Target, ribosome-binding factor A from an unclassified Candidatus Omnitrophota organism: MGRIDRVNQEVKKEVSRVIFQELSDPRLSLVTITSVDVSRDLRNAKIKFSVLGEEKQIQAAQNALNSARGLIRKFVGKNVRMRYTPEINFEYDQSLASSARIDQTLQEIDDERQEDHSGNKEE

Starting binder, a nanobody: QVQLQESGGGLVQAGGSLRLSCVASGRIDSRWAEVWFRQAPGKERKFVAAIRLGVITLAESVKGRFTISRDNAKNTVHLQMNSLKPEDTAVYYCHSLNQEYNLDYWGKGTQVTVSS

Here is the predicted structure of the unmutated complex.
Amino acid sequence: MGRIDRVNQEVKKEVSRVIFQELSDPRLSLVTITSVDVSRDLRNAKIKFSVLGEEKQIQAAQNALNSARGLIRKFVGKNVRMRYTPEINFEYDQSLASSARIDQTLQEIDDERQEDHSGNKEE
Amino acid sequence: QVQLQESGGGLVQAGGSLRLSCVASGRIDSRWAEVWFRQAPGKERKFVAAIRLGVITLAESVKGRFTISRDNAKNTVHLQMNSLKPEDTAVYYCHSLNQEYNLDYWGKGTQVTVSS
């Protein structure tokens, strides 16, 4: 796993944490962060999200994320070790707007998510 | 880990009601999103309703007719379906999602058939 892949994973984890632990905006209640792509110069981060819902929920989530961008960036800069904190831009994940992606990855998610969950276990 | 079992499906006449239940056998709480999807034959699985921490979202096609609720003590989510129409005919799937850890689970589905 390369350096930028570790940065992407750390930013994804922190953004997800901030959305669910630090923000109380109900428009974000059903949002999932699906990917993070930090540029090689660390100046920009493209963060993709999905939303459980229809177009109205997608637009509301996009607006809420845009409004919280500064606060989210502040937490990322505080809690992710990088020389510079990238500008954060949120984009709806159009590649899997349907539930079809969820169905196709159920087996893989079961294995991988249990390992990710177990990676923080006390054993 | 978490297993979801749907129940309450069946055959009902248009205008009737059904109540679907989804029981979880594992560790989930109100911070998990609980979701219903449905899939008509030959079509994509479509969002119906979701609840997380008391925040509810309904698809426009079911607004005013369906309600979703959660019984934390019984680890159960309900979908109350009123004023059913033939276009509500589908397999209904329960879905539980922990967005913080990217964990999700699906039930096997329960058939709802609405006859005219």

The site ran from the target's helical F20, Q21 and P26, across L30 and the strand at V31, to the L52–E54 loop and the helix beyond it. The nanobody met it with CDR2, CDR3 and framework residues, including F37 and F47 against target L52. Both chains are numbered sequentially, without an antibody scheme. All structures and all gains or losses in binding were computed, and none was checked by experiment.

Step 1 was A50I/L103G. In CDR2, A50 lay against target L30, while L103 in CDR3 had no lasting contact. The pair was predicted to diminish binding, and the variant could not be placed reliably on the target. Isoleucine may have crowded target L30, or glycine may have loosened CDR3; the two effects could not be separated.

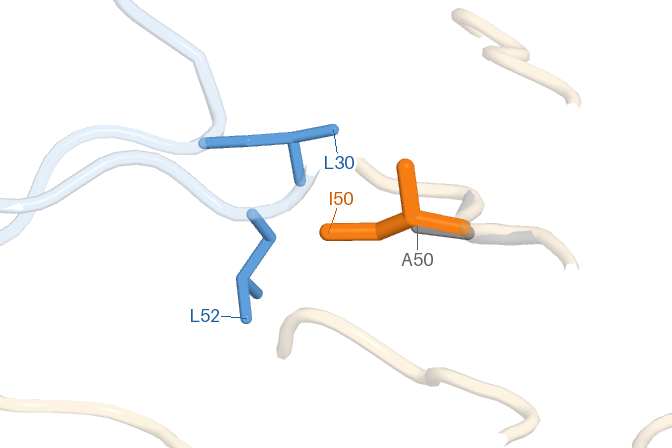
A50I overlaid on the earlier pose near target L30 and L52, with the old side chain gray, the new one orange and target residues blue. Throughout, dashed lines are the polar contacts of just the one model drawn; a bond that most other predictions lack is treated as absent in the text.

Step 2 combined R52S/Q99N. R52 in CDR2 rested on target F20. Q99 in CDR3 touched target F20, L30 and V31 and hydrogen-bonded to the backbone from S29 to V31. This variant was inferior by the score, with an uncertain pose. Both substitutions shortened side chains that reached target F20, so either could have left a gap.

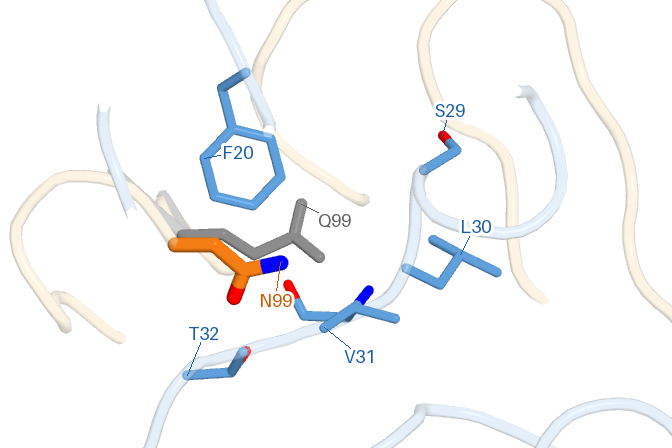
Q99N overlaid on the earlier pose, with target F20 and S29 to T32.

Step 3 tried Q99Y alone, replacing the same glutamine that lay along the target backbone. It was expected to hurt, and no dependable pose emerged. A large, rigid ring may not have fitted between target F20 and the strand.

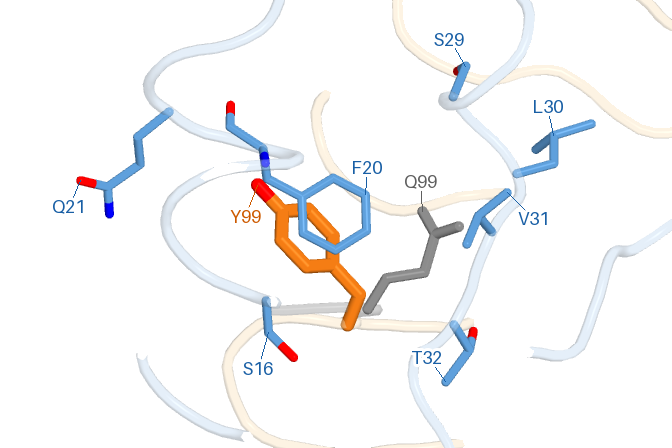
Q99Y overlaid on the earlier pose, with target residues including F20, L30 and V31.

Step 4, A33R, changed a CDR1 alanine that grazed target L30 and L52. Binding was predicted to diminish, and the arrangement of the complex was again unclear. A long, charged side chain was probably a poor match for the space beside these leucines. The starting design remained the running best.

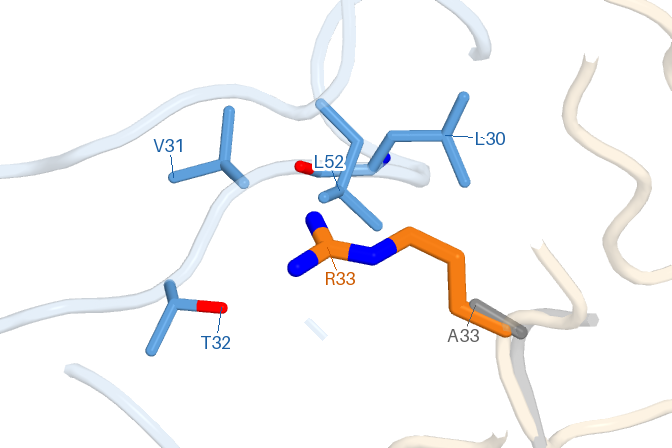
A33R overlaid on the earlier pose, with target L30, V31, T32 and L52.

Step 5 introduced L53K in CDR2, where the leucine had no regular partner on the target. The substitution was predicted to boost binding and was carried forward. The lysine brushed target F20 and L23, the pose shifted, and framework W106 lost contact with target L106. Lysine may have suited a mostly exposed position better than leucine, though such light contacts explained little.

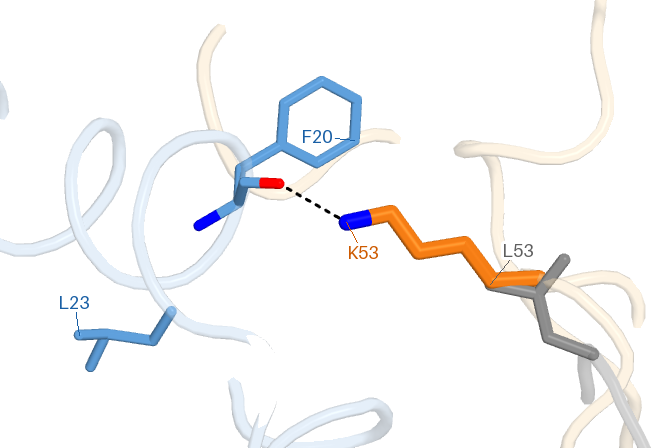
L53K beside target F20 and L23.

Step 6 was V55T, at a CDR2 valine then lying against target P26 and S29. The score was essentially unchanged, and the running best kept its valine. In a shifted pose, threonine still met target P26 but no longer S29. The two side chains have nearly the same shape, which probably made the hydroxyl tolerable.

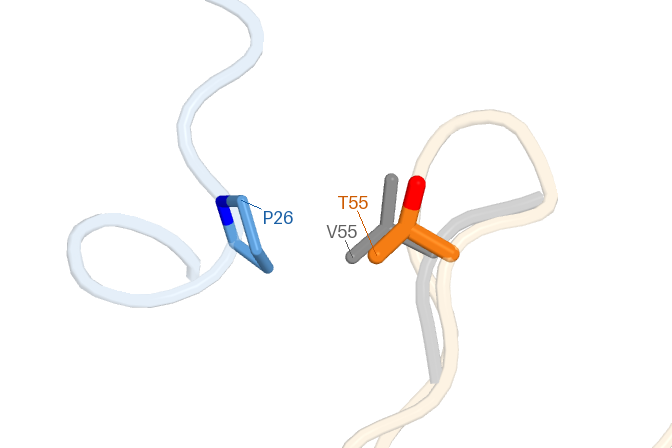
V55T by target P26, with the old binder overlaid on the new pose.

Step 7 paired V35L/R52Y. V35 in CDR1 only skimmed target L52, whereas binder R52 now lay against target F20 and S29 and hydrogen-bonded to their backbone. The pair was expected to hurt severely, and it gave no trustworthy pose. Tyrosine could hardly have reproduced the hydrogen bonds of arginine, but the longer leucine might also have crowded target L52.

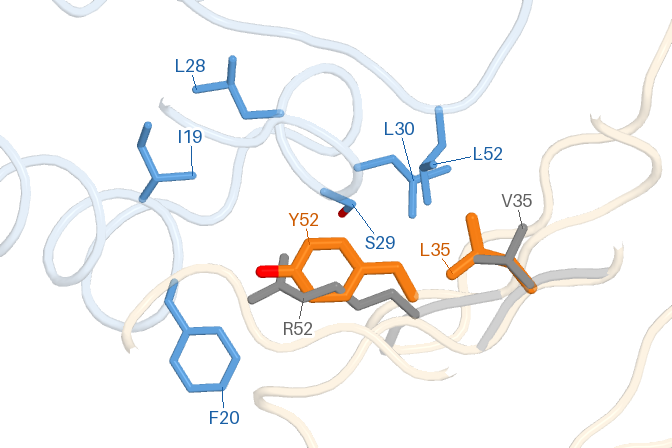
V35L/R52Y overlaid on the earlier pose, with target residues including F20, S29, L30 and L52.

In step 8, D104E lengthened a CDR3 aspartate that lightly touched target I102 and Q104. The variant was superior by the score and became the running best. The pose moved, and the glutamate made no persistent contact. With the charge unchanged and no new partner, the contacts did not account for the gain.

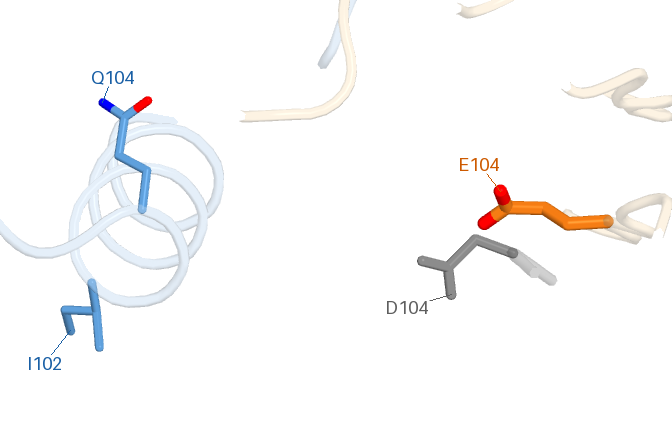
D104E with target I102 and Q104.

Step 9 made T57V/L58Y in CDR2. T57 sat against target L30 and Q57, and L58 had no stable contact. Together they were expected to help, and both were retained. V57 kept the same partners, while Y58 found none. As the pose adjusted, binder V35 settled against target L52, binder R52 gained a hydrogen bond to target S29, and binder Q99 reached target T32. Exchanging a hydroxyl for a methyl plausibly suited target L30, but neither substitution was tested alone.

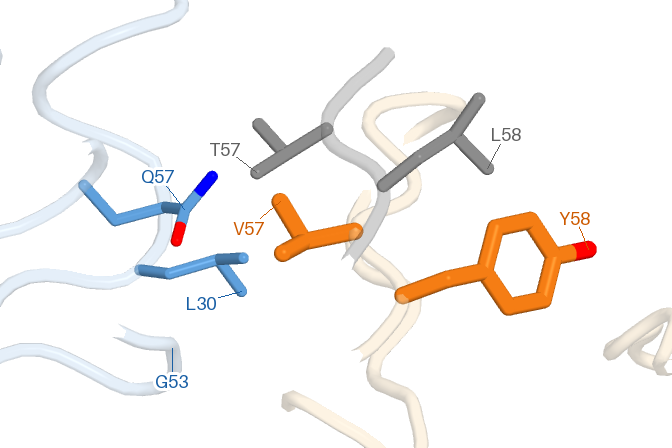
T57V/L58Y with target L30, G53 and Q57.

Step 10, A59Y, replaced a CDR2 alanine in slight contact with target E54. It was predicted to diminish binding sharply. The tyrosine lay against that glutamate in a shifted pose, and binder Q99 gained a hydrogen bond to the backbone of target L30. However, binder E60 came close to target E54, and binder E100 left target F20. Repulsion between the glutamates and the lost packing may have outweighed the new contacts.

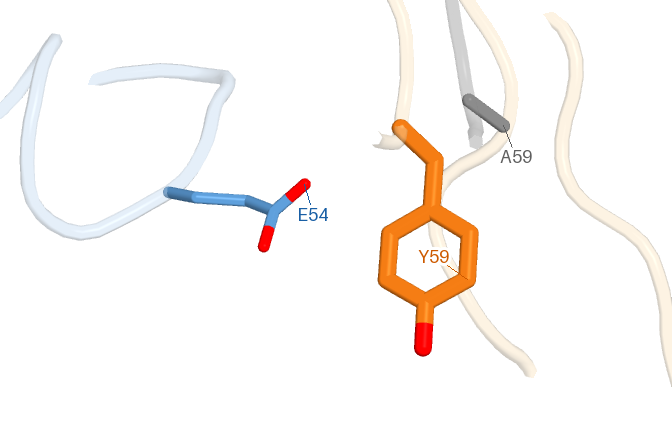
A59Y beside target E54.

Step 11 tested E100L. This CDR3 glutamate touched target S16, F20 and Q21 and hydrogen-bonded to Q21. Predicted binding stayed about level, and the substitution was not adopted. The pose changed, with leucine lying on target S16 and R17 instead. Packing elsewhere on the helix apparently made up for the lost interactions.

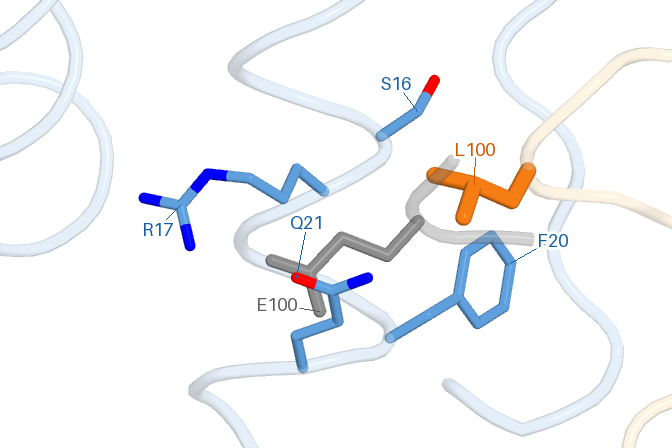
E100L with target S16, R17, F20 and Q21.

Step 12 was V35F/N102Y. V35 was by then in firm contact with target L52, and N102 in CDR3 grazed target K12, T32 and I33. The variant was far inferior by the score, and its placement was unresolved. Either ring could have been too bulky. As in step 7, a larger residue at binder position 35 accompanied a large loss, but again alongside another substitution.

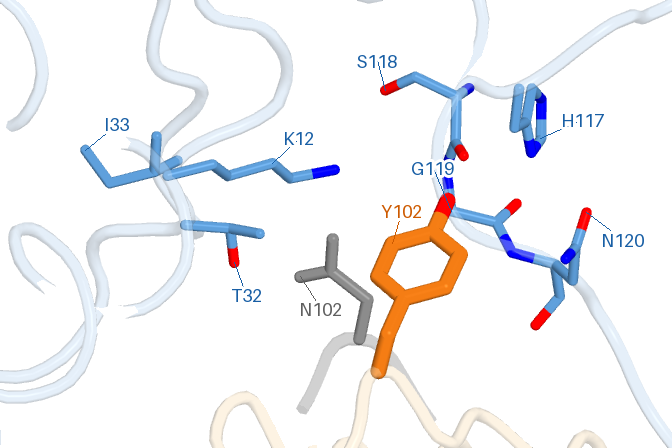
N102Y overlaid on the earlier pose, with target residues including K12, T32 and I33.

Step 13, V57Y, changed the CDR2 valine lying against target L30 and Q57. A steep drop in binding was predicted, with no convincing pose. The ring probably needed more room than those neighbours allowed.

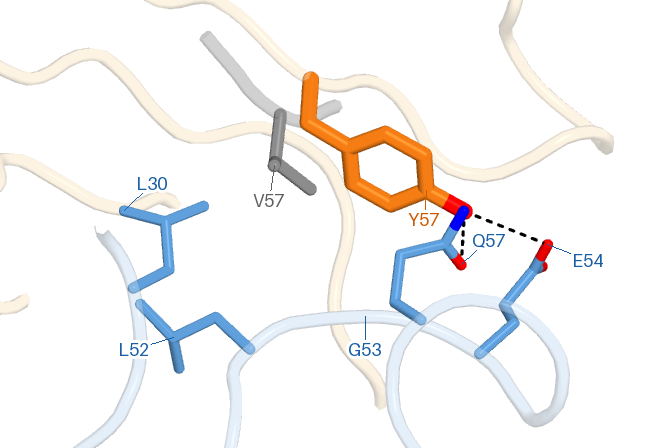
V57Y with target L30, L52, G53, E54 and Q57.

Step 14 put V57L at the same spot beside target L30 and Q57. This was expected to hurt greatly. Leucine kept both partners, and the only contact lost elsewhere was between binder E100 and target S16, which hardly explained so large an effect. With step 13, it suggested that the position needed the compact, beta-branched shape shared by threonine and valine.

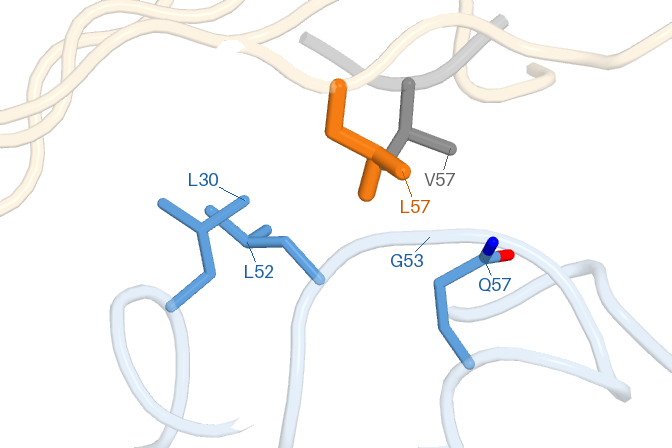
V57L with target L30, L52, G53 and Q57.

Step 15 was L97E, at a CDR3 leucine resting on target L52. It was inferior by the score and was dropped. The glutamate still touched that leucine, but the pose shifted. Binder R31 gained contact with target F20, and binder R52 with target L30. Meanwhile, binder R52 and Q99 lost hydrogen bonds to target S29, and Q99 came off target F20. A carboxylate against a nonpolar surface was likely unfavorable and may have driven the rearrangement.

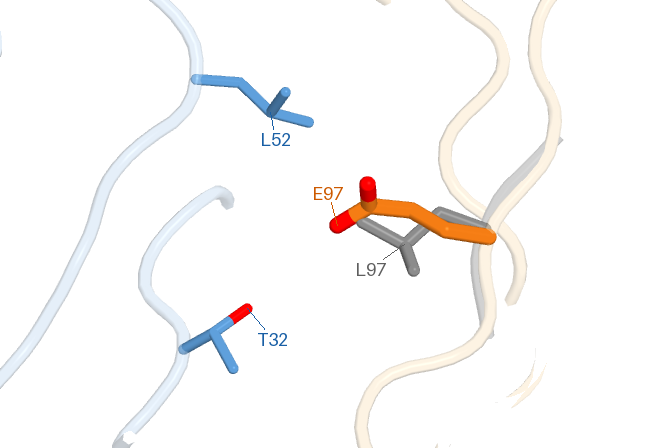
L97E by target T32 and L52, with the old binder overlaid on the new pose.

Step 16 tried Q99P. The glutamine touched target F20, L30, V31 and T32 and hydrogen-bonded to the backbone of S29 and V31. Proline was predicted to boost binding and entered the running best. Of those partners it kept only target F20, while binder R52 gained packing on target L30 as the pose shifted. The glutamine's hydrogen bonds were therefore dispensable in this design. Proline may have stiffened CDR3 in a useful shape, which neither asparagine nor tyrosine would have done, although those were tried in an earlier background.

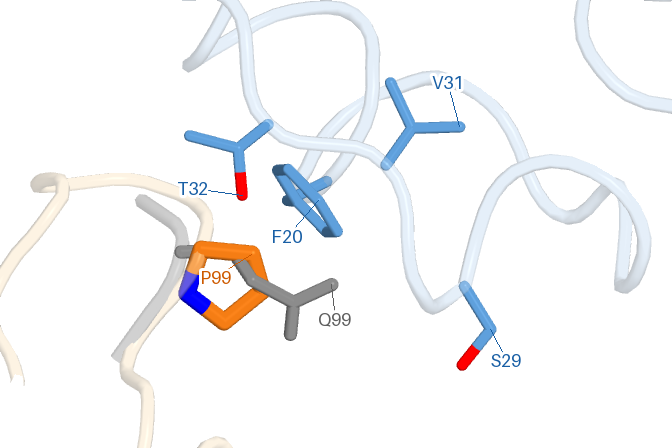
Q99P with target F20, S29, V31 and T32, the old binder overlaid on the new pose.

The best design overall carried L53K/T57V/L58Y/Q99P/D104E. It was far superior to the start by the score, and its interface was predicted with confidence.

Final sequence: QVQLQESGGGLVQAGGSLRLSCVASGRIDSRWAEVWFRQAPGKERKFVAAIRKGVIVYAESVKGRFTISRDNAKNTVHLQMNSLKPEDTAVYYCHSLNPEYNLEYWGKGTQVTVSS

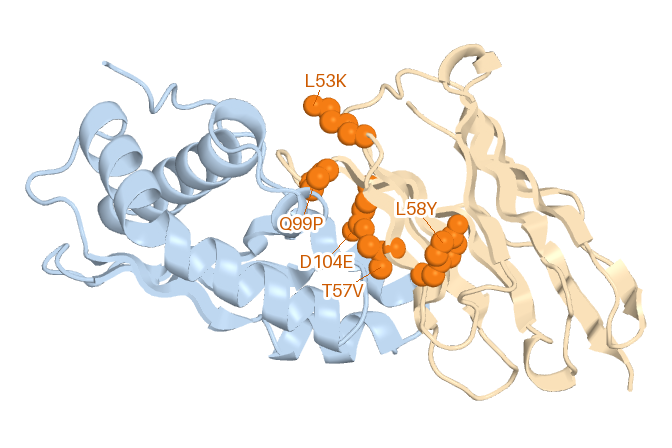
The final complex, with the target pale blue, the binder pale orange and the substituted side chains as orange spheres.

The predictions favored a binder that covered target F20, L30 and L52 with closely fitting side chains. Target L52 was met by nonpolar binder residues V35, F37, F47 and L97. Target L30 and Q57 suited a small, beta-branched residue at binder position 57, with valine in the best design. Around target F20, the preferred arrangement had proline at binder position 99 and arginine at 52, the latter also touching target L30 and hydrogen-bonding to S29, though it was never replaced on its own. The edges were more forgiving: binder position 55 accepted valine or threonine against target P26, and position 100 accepted glutamate or leucine on the helix. K53 and E104 were also favored, despite little or no direct contact.

The predictions argued against arginine at binder position 33, glutamate at 97, leucine at 57, and tyrosine at 57, 59 or 99. Larger residues at binder positions 35, 50 and 102 were suspect as well, but only on the evidence of paired substitutions.